Engineer: Which surface of the target does the binder cover?

Analyst: The target is a STAS domain-containing protein from Insolitispirillum peregrinum, and the antibody Fv covers several strands, their neighboring loops and part of a helix. All structures and binding outcomes here are computed predictions, not measurements.

Engineer: The target sequence is: MVEINRSGTEIRLTFDRRQTLAEAEQTKDHLMAALSAGDVQTVWLDCMPTDEMDISFLQLLLAARKMGQARGIAVSLTAPATDALADTLARAGLARPGDGGKGWFDSFWAGGQG

The starting antibody, numbered sequentially along each chain, is: VH: QVQLQESGPGLVKPSETLSLTCTVSGGSISYSYSILGWIRQPPGKGLEWIGSITATGSTYYNPSLKSRVTISVDTSKNQFSLKMNSMTAADTAVYYCARLVMGPVFGYPGAYSILVKYWGQGTLVTVSS VL: QSALTQPPSVSGAPGQRVAISCTGSSALIGPSSYVHWYQQLPRTAPKLLIYGTSTRFSGVPDRFSGSQSGTSASLVITGLQPEDEADYFCQSYERSLSEIVFGTGTKVTVL

This is the structural model for those sequences.
């Protein structure tokens, strides 16, 4: 389940406890709707409630960020990746030790202006 | 899912040092932006933040307790600990370890907060002769 | 020396609405300062209920809602249920001091 909250030119998507392949179609639809809404400048991704996820969820978030960049919409996390999101990024090899995914994570975090 | 469990003595004599350990399971504590904390609750009373530690070892303490509190982390064991010196009867409380997170940043630059995402079960520590 | 003040208790019959206030300084509650809420059922640890002032955590029923205005935050329970009988704490973070501050707590009694 995904909750949507809009304030002016900003949309916040809050993802519930489970975000796996089983939820991927619904999650994709919500991401696409947010990126297609009129007068949107920023989409915030709130993964705080999510404690079960797989790589399909990461692929959707990355695709949403890429699509946002193409449309001039900033797509950012509401907070640094921790817990399930951080674990999943590490298992997927997206949290590299050198830059540690730091450039990847930090550009996703704190205003998402990456 | 992340779970936290306190361990340590339930009884401490006055003037002695409390030592508690929190074991974290279902998730690593070594990630960037990992924040861990200790919170206590005297019986029948409210919650008091004791202190916090980041994965990099930076510590933040309640000013009223700072002189007698030390929090440390052992990422290799996925554990963190609390030491509190000079215990008195007023320190009798349930002690919780906690998983803290930085949350949410939207709308206002610099508007981050820190909140408790997961709580341990709590352990009662009684200070008595 | 920061404080968040809550009423000591509120009560309501099943199905009714109750509201819990949380008041503090502008450093603790304001446009750039979020309030979080925890539910503590009898003889259990607290658990996260509302974060970021108004966002429900995983598994929290939609009868729980949060808001803030000025230097006051509010937790509202509509359709009060017997299982909602608990202690409720607000919490803020004072960034300038790097301090976590809990409210005084409110006991909700279901009549």
């Amino acid at each position: 389940m995904v909750e949507i909250n809009r304030s002016g030119t900003e949309i916040r998507l809050t993802f519930d406890r489970r975000q796996t392949l089983a939820e991927a179609e619904q999650t994709k639809d919500h991401l696409m709707a947010a990126l297609s809404a009129g007068d949107v400048q920023t989409v915030w991704l709130d993964c705080m409630p999510t404690d079960e996820m797989d790589i399909s969820f990461l692929q959707l978030l990355l695709a949403a960020r890429k699509m946002g960049q193409a449309r001039g919409i900033a797509v950012s996390l509401t907070a640094p990746a921790t817990d399930a999101l951080a674990d999943t990024l590490a298992r997927a090899g997206l949290a590299r030790p050198g830059d540690g995914g730091k450039g990847w994570f930090d550009s996703f975090w704190a205003g998402g202006q990456g | 899912q992340v779970q936290l469990q306190e361990s340590g003595p339930g009884l401490v004599k006055p003037s002695e040092t409390l030592s508690l350990t929190c074991t974290v399971s279902g998730g690593s504590i070594s990630y960037s932006y990992s924040i861990l904390g200790w919170i206590r609750q005297p019986p029948g009373k409210g919650l008091e933040w004791i202190g916090s530690i980041t994965a990099t070892g930076s510590t933040y303490y309640n000013p009223s307790l700072k002189s007698r509190v030390t929090i440390s982390v052992d990422t290799s064991k996925n554990q963190f600990s609390l030491k509190m010196n000079s215990m008195t009867a007023a320190d009798t409380a349930v002690y919780y370890c906690a998983r803290l997170v930085m949350g949410p940043v939207f709308g206002y630059p610099g508007a981050y907060s820190i909140l408790v995402k997961y709580w341990g079960q709590g352990t009662l520590v009684t200070v008595s002769s | 020396q920061s404080a968040l003040t809550q009423p000591p208790s509120v009560s309501g019959a099943p199905g009714q609405r109750v509201a819990i206030s949380c008041t503090g300084s502008s450093a603790l509650i304001g446009p750039s300062s979020y309030v979080h809420w925890y539910q503590q059922l009898p003889r259990t640890a607290p658990k996260l209920l509302i974060y970021g002032t108004s966002t429900r955590f995983s598994g929290v029923p939609d009868r729980f809602s949060g808001s803030q205005s000025g230097t006051s935050a509010s937790l509202v329970i509509t359709g009060l249920q017997p299982e909602d009988e608990a202690d409720y704490f607000c919490q803020s973070y004072e960034r300038s001091l790097s301090e976590i501050v809990f409210g005084t707590g409110t006991k909700v009694t279901v009549l």

What does heavy-chain M102R+P104K do? In CDR-H3, M102 rests on target P80 and P104 on target T78.

Analyst: It is predicted to improve binding and becomes the working design. The pose shifts, and R102 hydrogen-bonds to target Q113. K104 packs against target W44 and T78, pairs backbone to backbone with T78, and hydrogen-bonds to the G111 backbone. Lysine offers a backbone NH that proline lacks, which may help, though the replacements aren't separated.

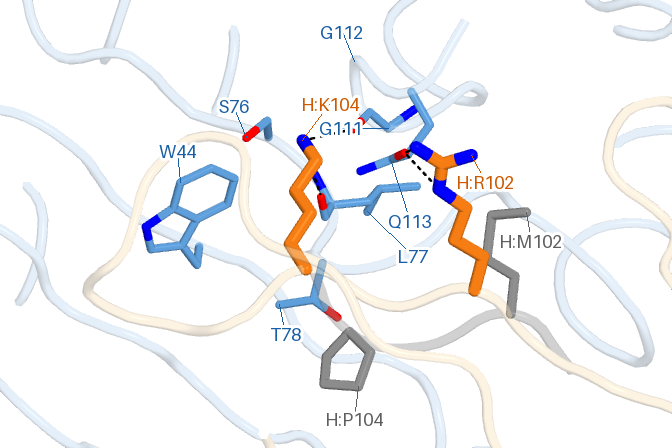
Heavy-chain M102R+P104K near target W44, T78, G111 and Q113, with old side chains gray, new ones orange and target residues blue. Each close-up shows one of several predicted models, with close polar atoms joined by dashes; the text counts only contacts that most of the models share.

Engineer: And heavy-chain F106Y+G107M? F106 now lies across target N5, S7, E10, I11, R12 and W44, and the G107 backbone hydrogen-bonds to E10.

Analyst: Predicted binding is about the same, so neither is kept. Y106 hydrogen-bonds to the backbone of target S7 and E10 but leaves N5 and I11, while M107 trades the backbone bond for packing on E10. Gains and losses may cancel.

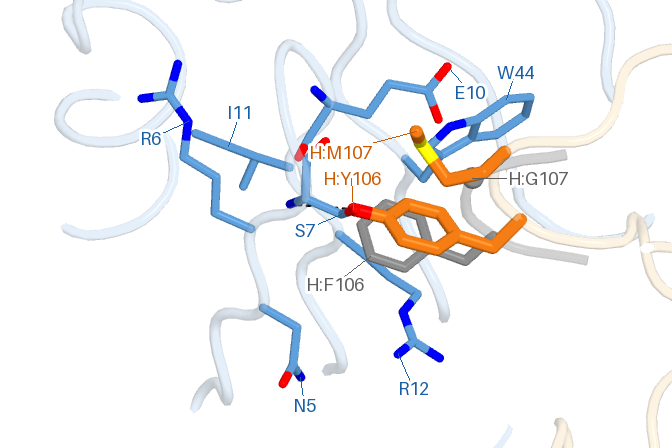
Heavy-chain F106Y+G107M beside target S7, E10, R12 and W44.

Engineer: In CDR-H1, heavy-chain Y31 contacts target A86, A90 and W104, and S32 hydrogen-bonds to the target K102 backbone. What about Y31N+S32G?

Analyst: The pair is predicted to be harmless, with no gain, and the working design stands. N31 only grazes target A86, and G32 target G101. The lost contacts seem dispensable.

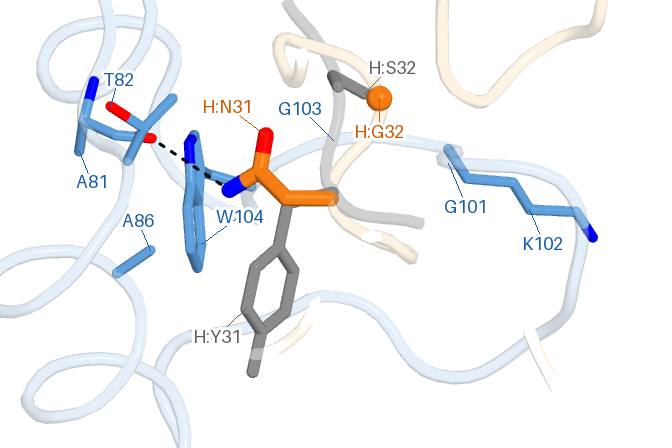
Heavy-chain Y31N+S32G near target A86, K102 and W104.

Engineer: How does heavy-chain F106M + light-chain Y51I fare? F106 has that broad patch, and framework Y51 hydrogen-bonds to target D46 while packing on D46, M48 and P49.

Analyst: It scores far below the working design. M106 retains only target R12 and W44, and I51 only M48. Isoleucine has no hydroxyl to offer the aspartate, but either replacement could be responsible.

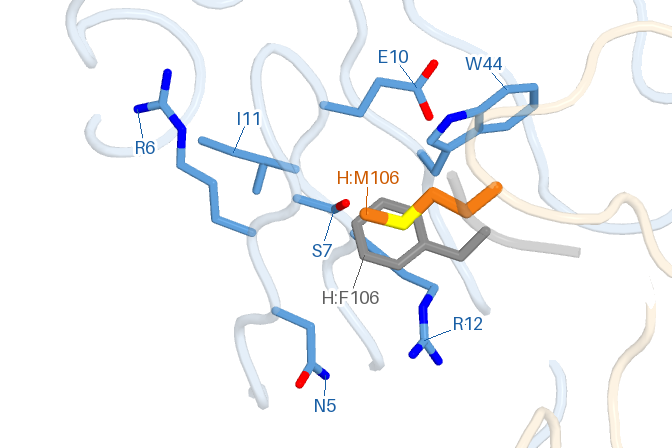
Heavy-chain F106M near target N5, E10, R12 and W44.

Engineer: Suppose it's heavy-chain G26D + light-chain Y51I. G26 just brushes target D87, and Y51 sits on target D46, M48 and P49.

Analyst: This variant is much less likely to bind, by the model. D26 stays peripheral and I51 again touches only target M48. Heavy-chain L115 and light-chain F57 lose M48, and light-chain R56 loses its salt bridge to target E3. Both large drops share Y51I, making it the likely cause.

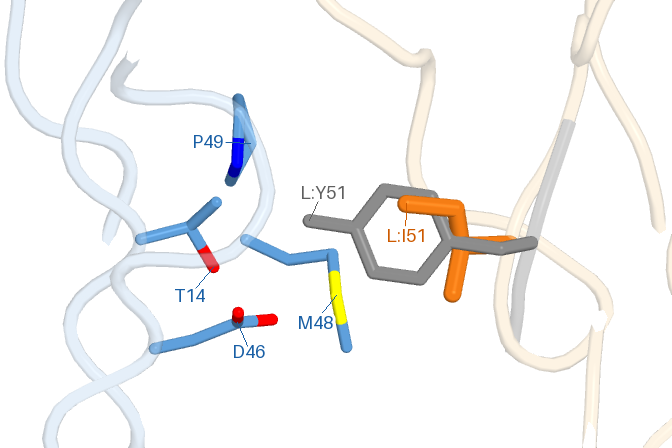
Light-chain Y51I beside target D46, M48 and P49.

Engineer: What happens with heavy-chain G103M+F106P? G103 hardly reaches target T78 and A79, while F106 spans the patch from target N5 to W44.

Analyst: Predicted binding is stronger, and this becomes the working design. M103 packs on target M48, while P106 keeps just W44. Added hydrophobic contact or a stiffer loop could explain it, so neither gets sole credit. Evidently the broad phenylalanine patch can be spared.

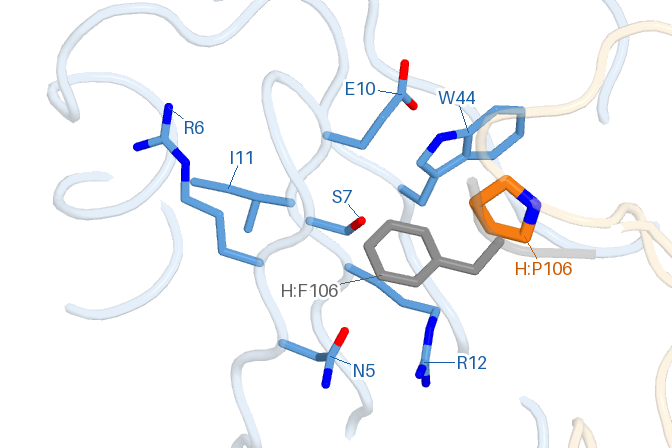
Heavy-chain F106P near target E10, R12 and W44.

Engineer: Take heavy-chain V101A+K104P. V101 touches target M48, and K104 packs on target W44 and bonds to the T78 and G111 backbones.

Analyst: That is predicted to impair binding, so it is dropped. A101 still reaches target M48, but P104 lies against target A79, P80 and G114 without either hydrogen bond. Losing those bonds plausibly hurts, though the smaller alanine may contribute.

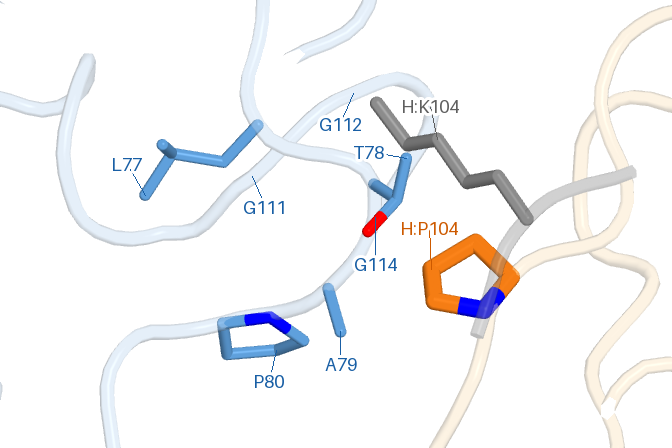
Heavy-chain K104P near target T78, A79, P80, G111 and G114.

Engineer: What about heavy-chain P106V + light-chain Y51S? P106 rests on target W44, and Y51 holds target D46, M48 and P49.

Analyst: It scores below the working design. V106 keeps target W44, but S51 scarcely meets M48. Light-chain S58 gains a hydrogen bond to target D51, while heavy-chain K117 loses one to the M48 backbone and light-chain T55 one to target R12. Serine's hydroxyl probably sits on too short a side chain to reach D46.

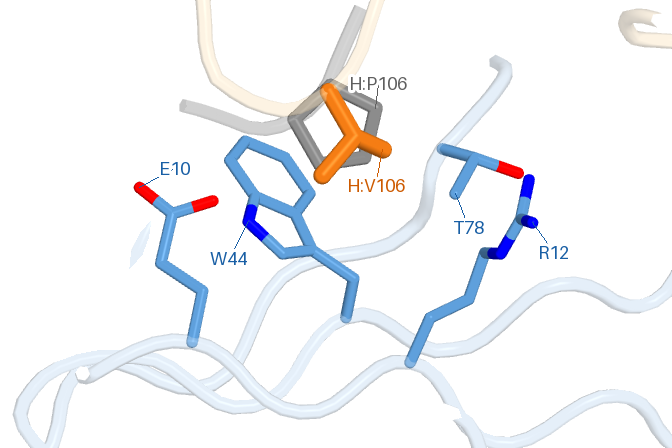
Heavy-chain P106V near target R12 and W44.

Engineer: And heavy-chain G107L + light-chain Y51L? G107 now skims target E10 and W44, and Y51 has its bond to target D46.

Analyst: Predicted binding is far weaker, and the pose changes. L107 finds no lasting contact, and L51 touches only target M48. That fits a need for tyrosine at 51, although replacing glycine might also distort CDR-H3.

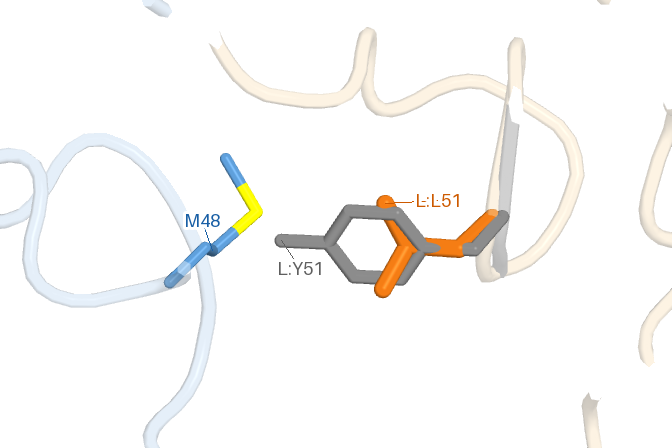
Light-chain Y51L near target M48, with the old binder laid onto the new pose.

Engineer: Heavy-chain L115 packs on target M48, and light-chain F57 on M48 and P49. What comes of heavy-chain L115P + light-chain F57W?

Analyst: The variant scores level with the working design, which stays. P115 and W57 preserve those contacts, suggesting that these positions accept differently shaped nonpolar side chains.

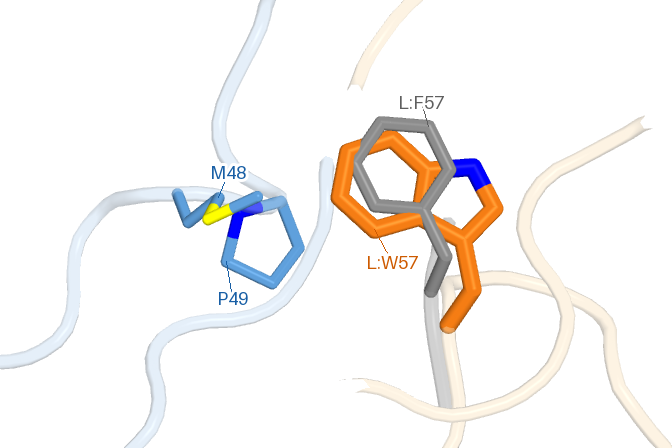
Light-chain F57W against target M48 and P49.

Engineer: How about heavy-chain R102M+K104P? R102 now only grazes target T78, A79 and P80, while K104 has target W44 and the T78 and G111 backbones.

Analyst: Restoring these starting residues is predicted to be harmful. M102 regains target P80, but P104 touches only A79. Both variants with K104P lose its hydrogen bonds and score lower, which suggests lysine 104 matters more than arginine 102.

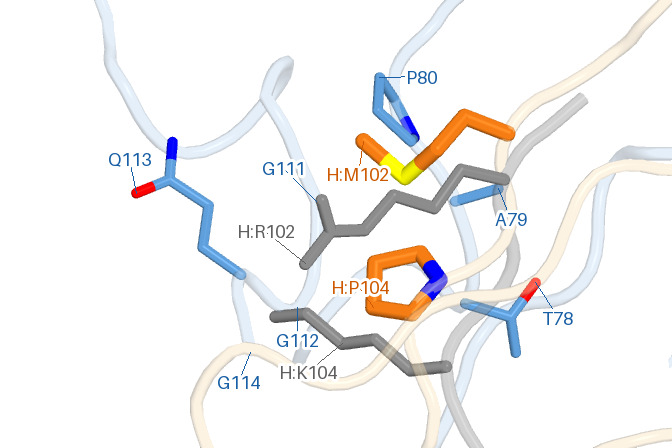
Heavy-chain R102M+K104P near target T78, A79, P80 and G111.

Engineer: In CDR-L2, light-chain S54 has no persistent contact, and R56 now barely reaches target E3 and P49. What does S54Y+R56S do?

Analyst: Predicted binding is essentially unchanged, and neither is adopted. Y54 finds no steady partner, and S56 just brushes target P49. Both positions appear marginal to the interface.

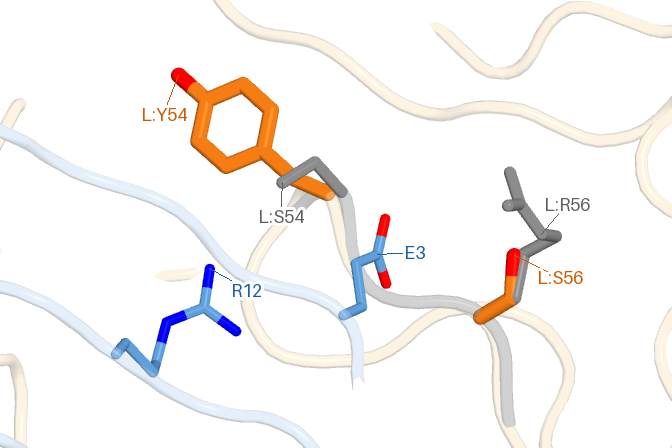
Light-chain S54Y+R56S with target E3 and R12.

Engineer: Consider heavy-chain S28R + light-chain Y51M. S28 lightly touches target D87, and Y51 covers target D46, M48 and P49.

Analyst: By the model, it is far less likely to bind. R28 only skirts target D87 and G100. M51 keeps target M48 and P49 but loses D46, and a new hydrogen bond from light-chain S58 to target R17 doesn't compensate. Hydrophobic packing alone seems insufficient at 51.

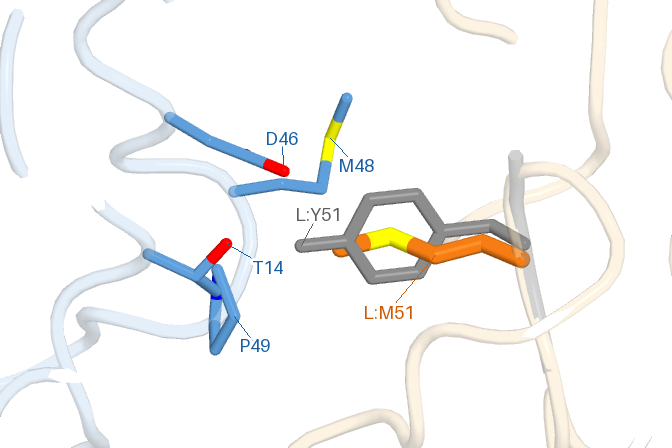
Light-chain Y51M beside target D46, M48 and P49.

Engineer: What of heavy-chain S30Y+Y31H? S30 makes no steady contact, while Y31 packs on target A86 and W104 and hydrogen-bonds to D87.

Analyst: It scores about even, leaving the working design in place. Y30 hardly touches target G100, and H31 keeps the packing without the D87 bond, which therefore seems optional.

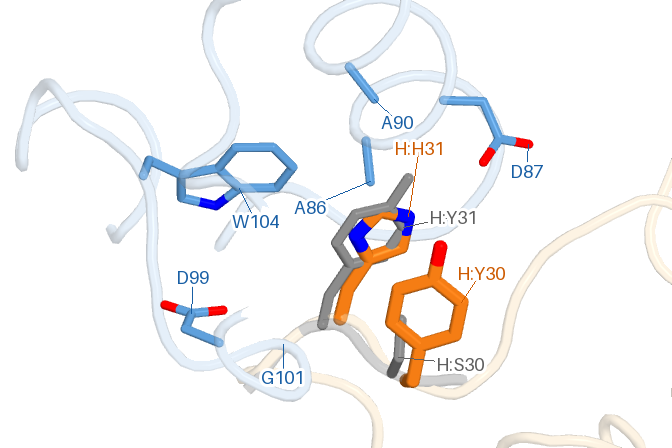
Heavy-chain S30Y+Y31H near target A86, D87 and W104.

Engineer: And heavy-chain Y31G + light-chain Y51F? Y31 contacts target A86, D87 and W104, and Y51 has its packing and its bond to target D46.

Analyst: The pair is predicted to impair binding and isn't kept. G31 merely grazes target G101. F51 packs on target D46, M48 and P49 but cannot hydrogen-bond to D46, and heavy-chain K117 loses its bond to the M48 backbone. Since position 31 tolerates other replacements, the missing hydroxyl is the likelier cause, though glycine may add to it.

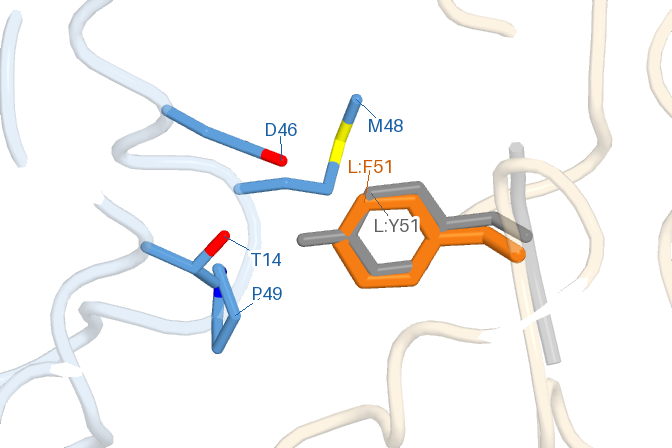
Light-chain Y51F beside target D46, M48 and P49.

Engineer: Which design comes out best overall?

Analyst: The one with heavy-chain M102R+G103M+P104K+F106P. It scores far above the start, with a confidently predicted interface.

Its sequence is: VH: QVQLQESGPGLVKPSETLSLTCTVSGGSISYSYSILGWIRQPPGKGLEWIGSITATGSTYYNPSLKSRVTISVDTSKNQFSLKMNSMTAADTAVYYCARLVRMKVPGYPGAYSILVKYWGQGTLVTVSS VL: QSALTQPPSVSGAPGQRVAISCTGSSALIGPSSYVHWYQQLPRTAPKLLIYGTSTRFSGVPDRFSGSQSGTSASLVITGLQPEDEADYFCQSYERSLSEIVFGTGTKVTVL

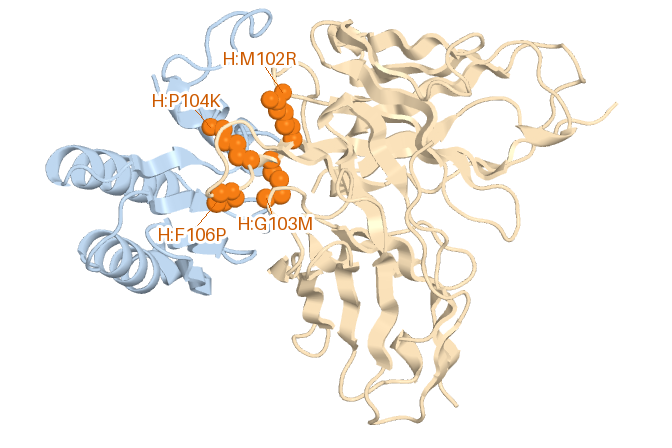
The whole final complex, target pale blue and binder pale orange, with side chains that differ from the start as orange spheres.

Engineer: So what does this target want from a binder?

Analyst: The predictions favor tyrosine at light-chain 51, with its ring on target M48 and P49 and its hydroxyl on D46. They also favor lysine at heavy-chain 104, lying on target W44 and bonding to the T78 and G111 backbones, with proline 106 against W44.

Nonpolar side chains at heavy-chain 101, 103 and 115 and light-chain 57 surround target M48. Heavy-chain R99 and K117 supply positive charge for target D83, and heavy-chain Y33 covers target P80, W104 and A110, though no variant tests those residues. Heavy-chain 30 to 32 and light-chain 54 and 56 look more forgiving.

The predictions argue against proline at heavy-chain 104 and against replacing light-chain Y51, especially with isoleucine, leucine or methionine. Those conclusions rest on recurring patterns, because every variant pairs its replacements.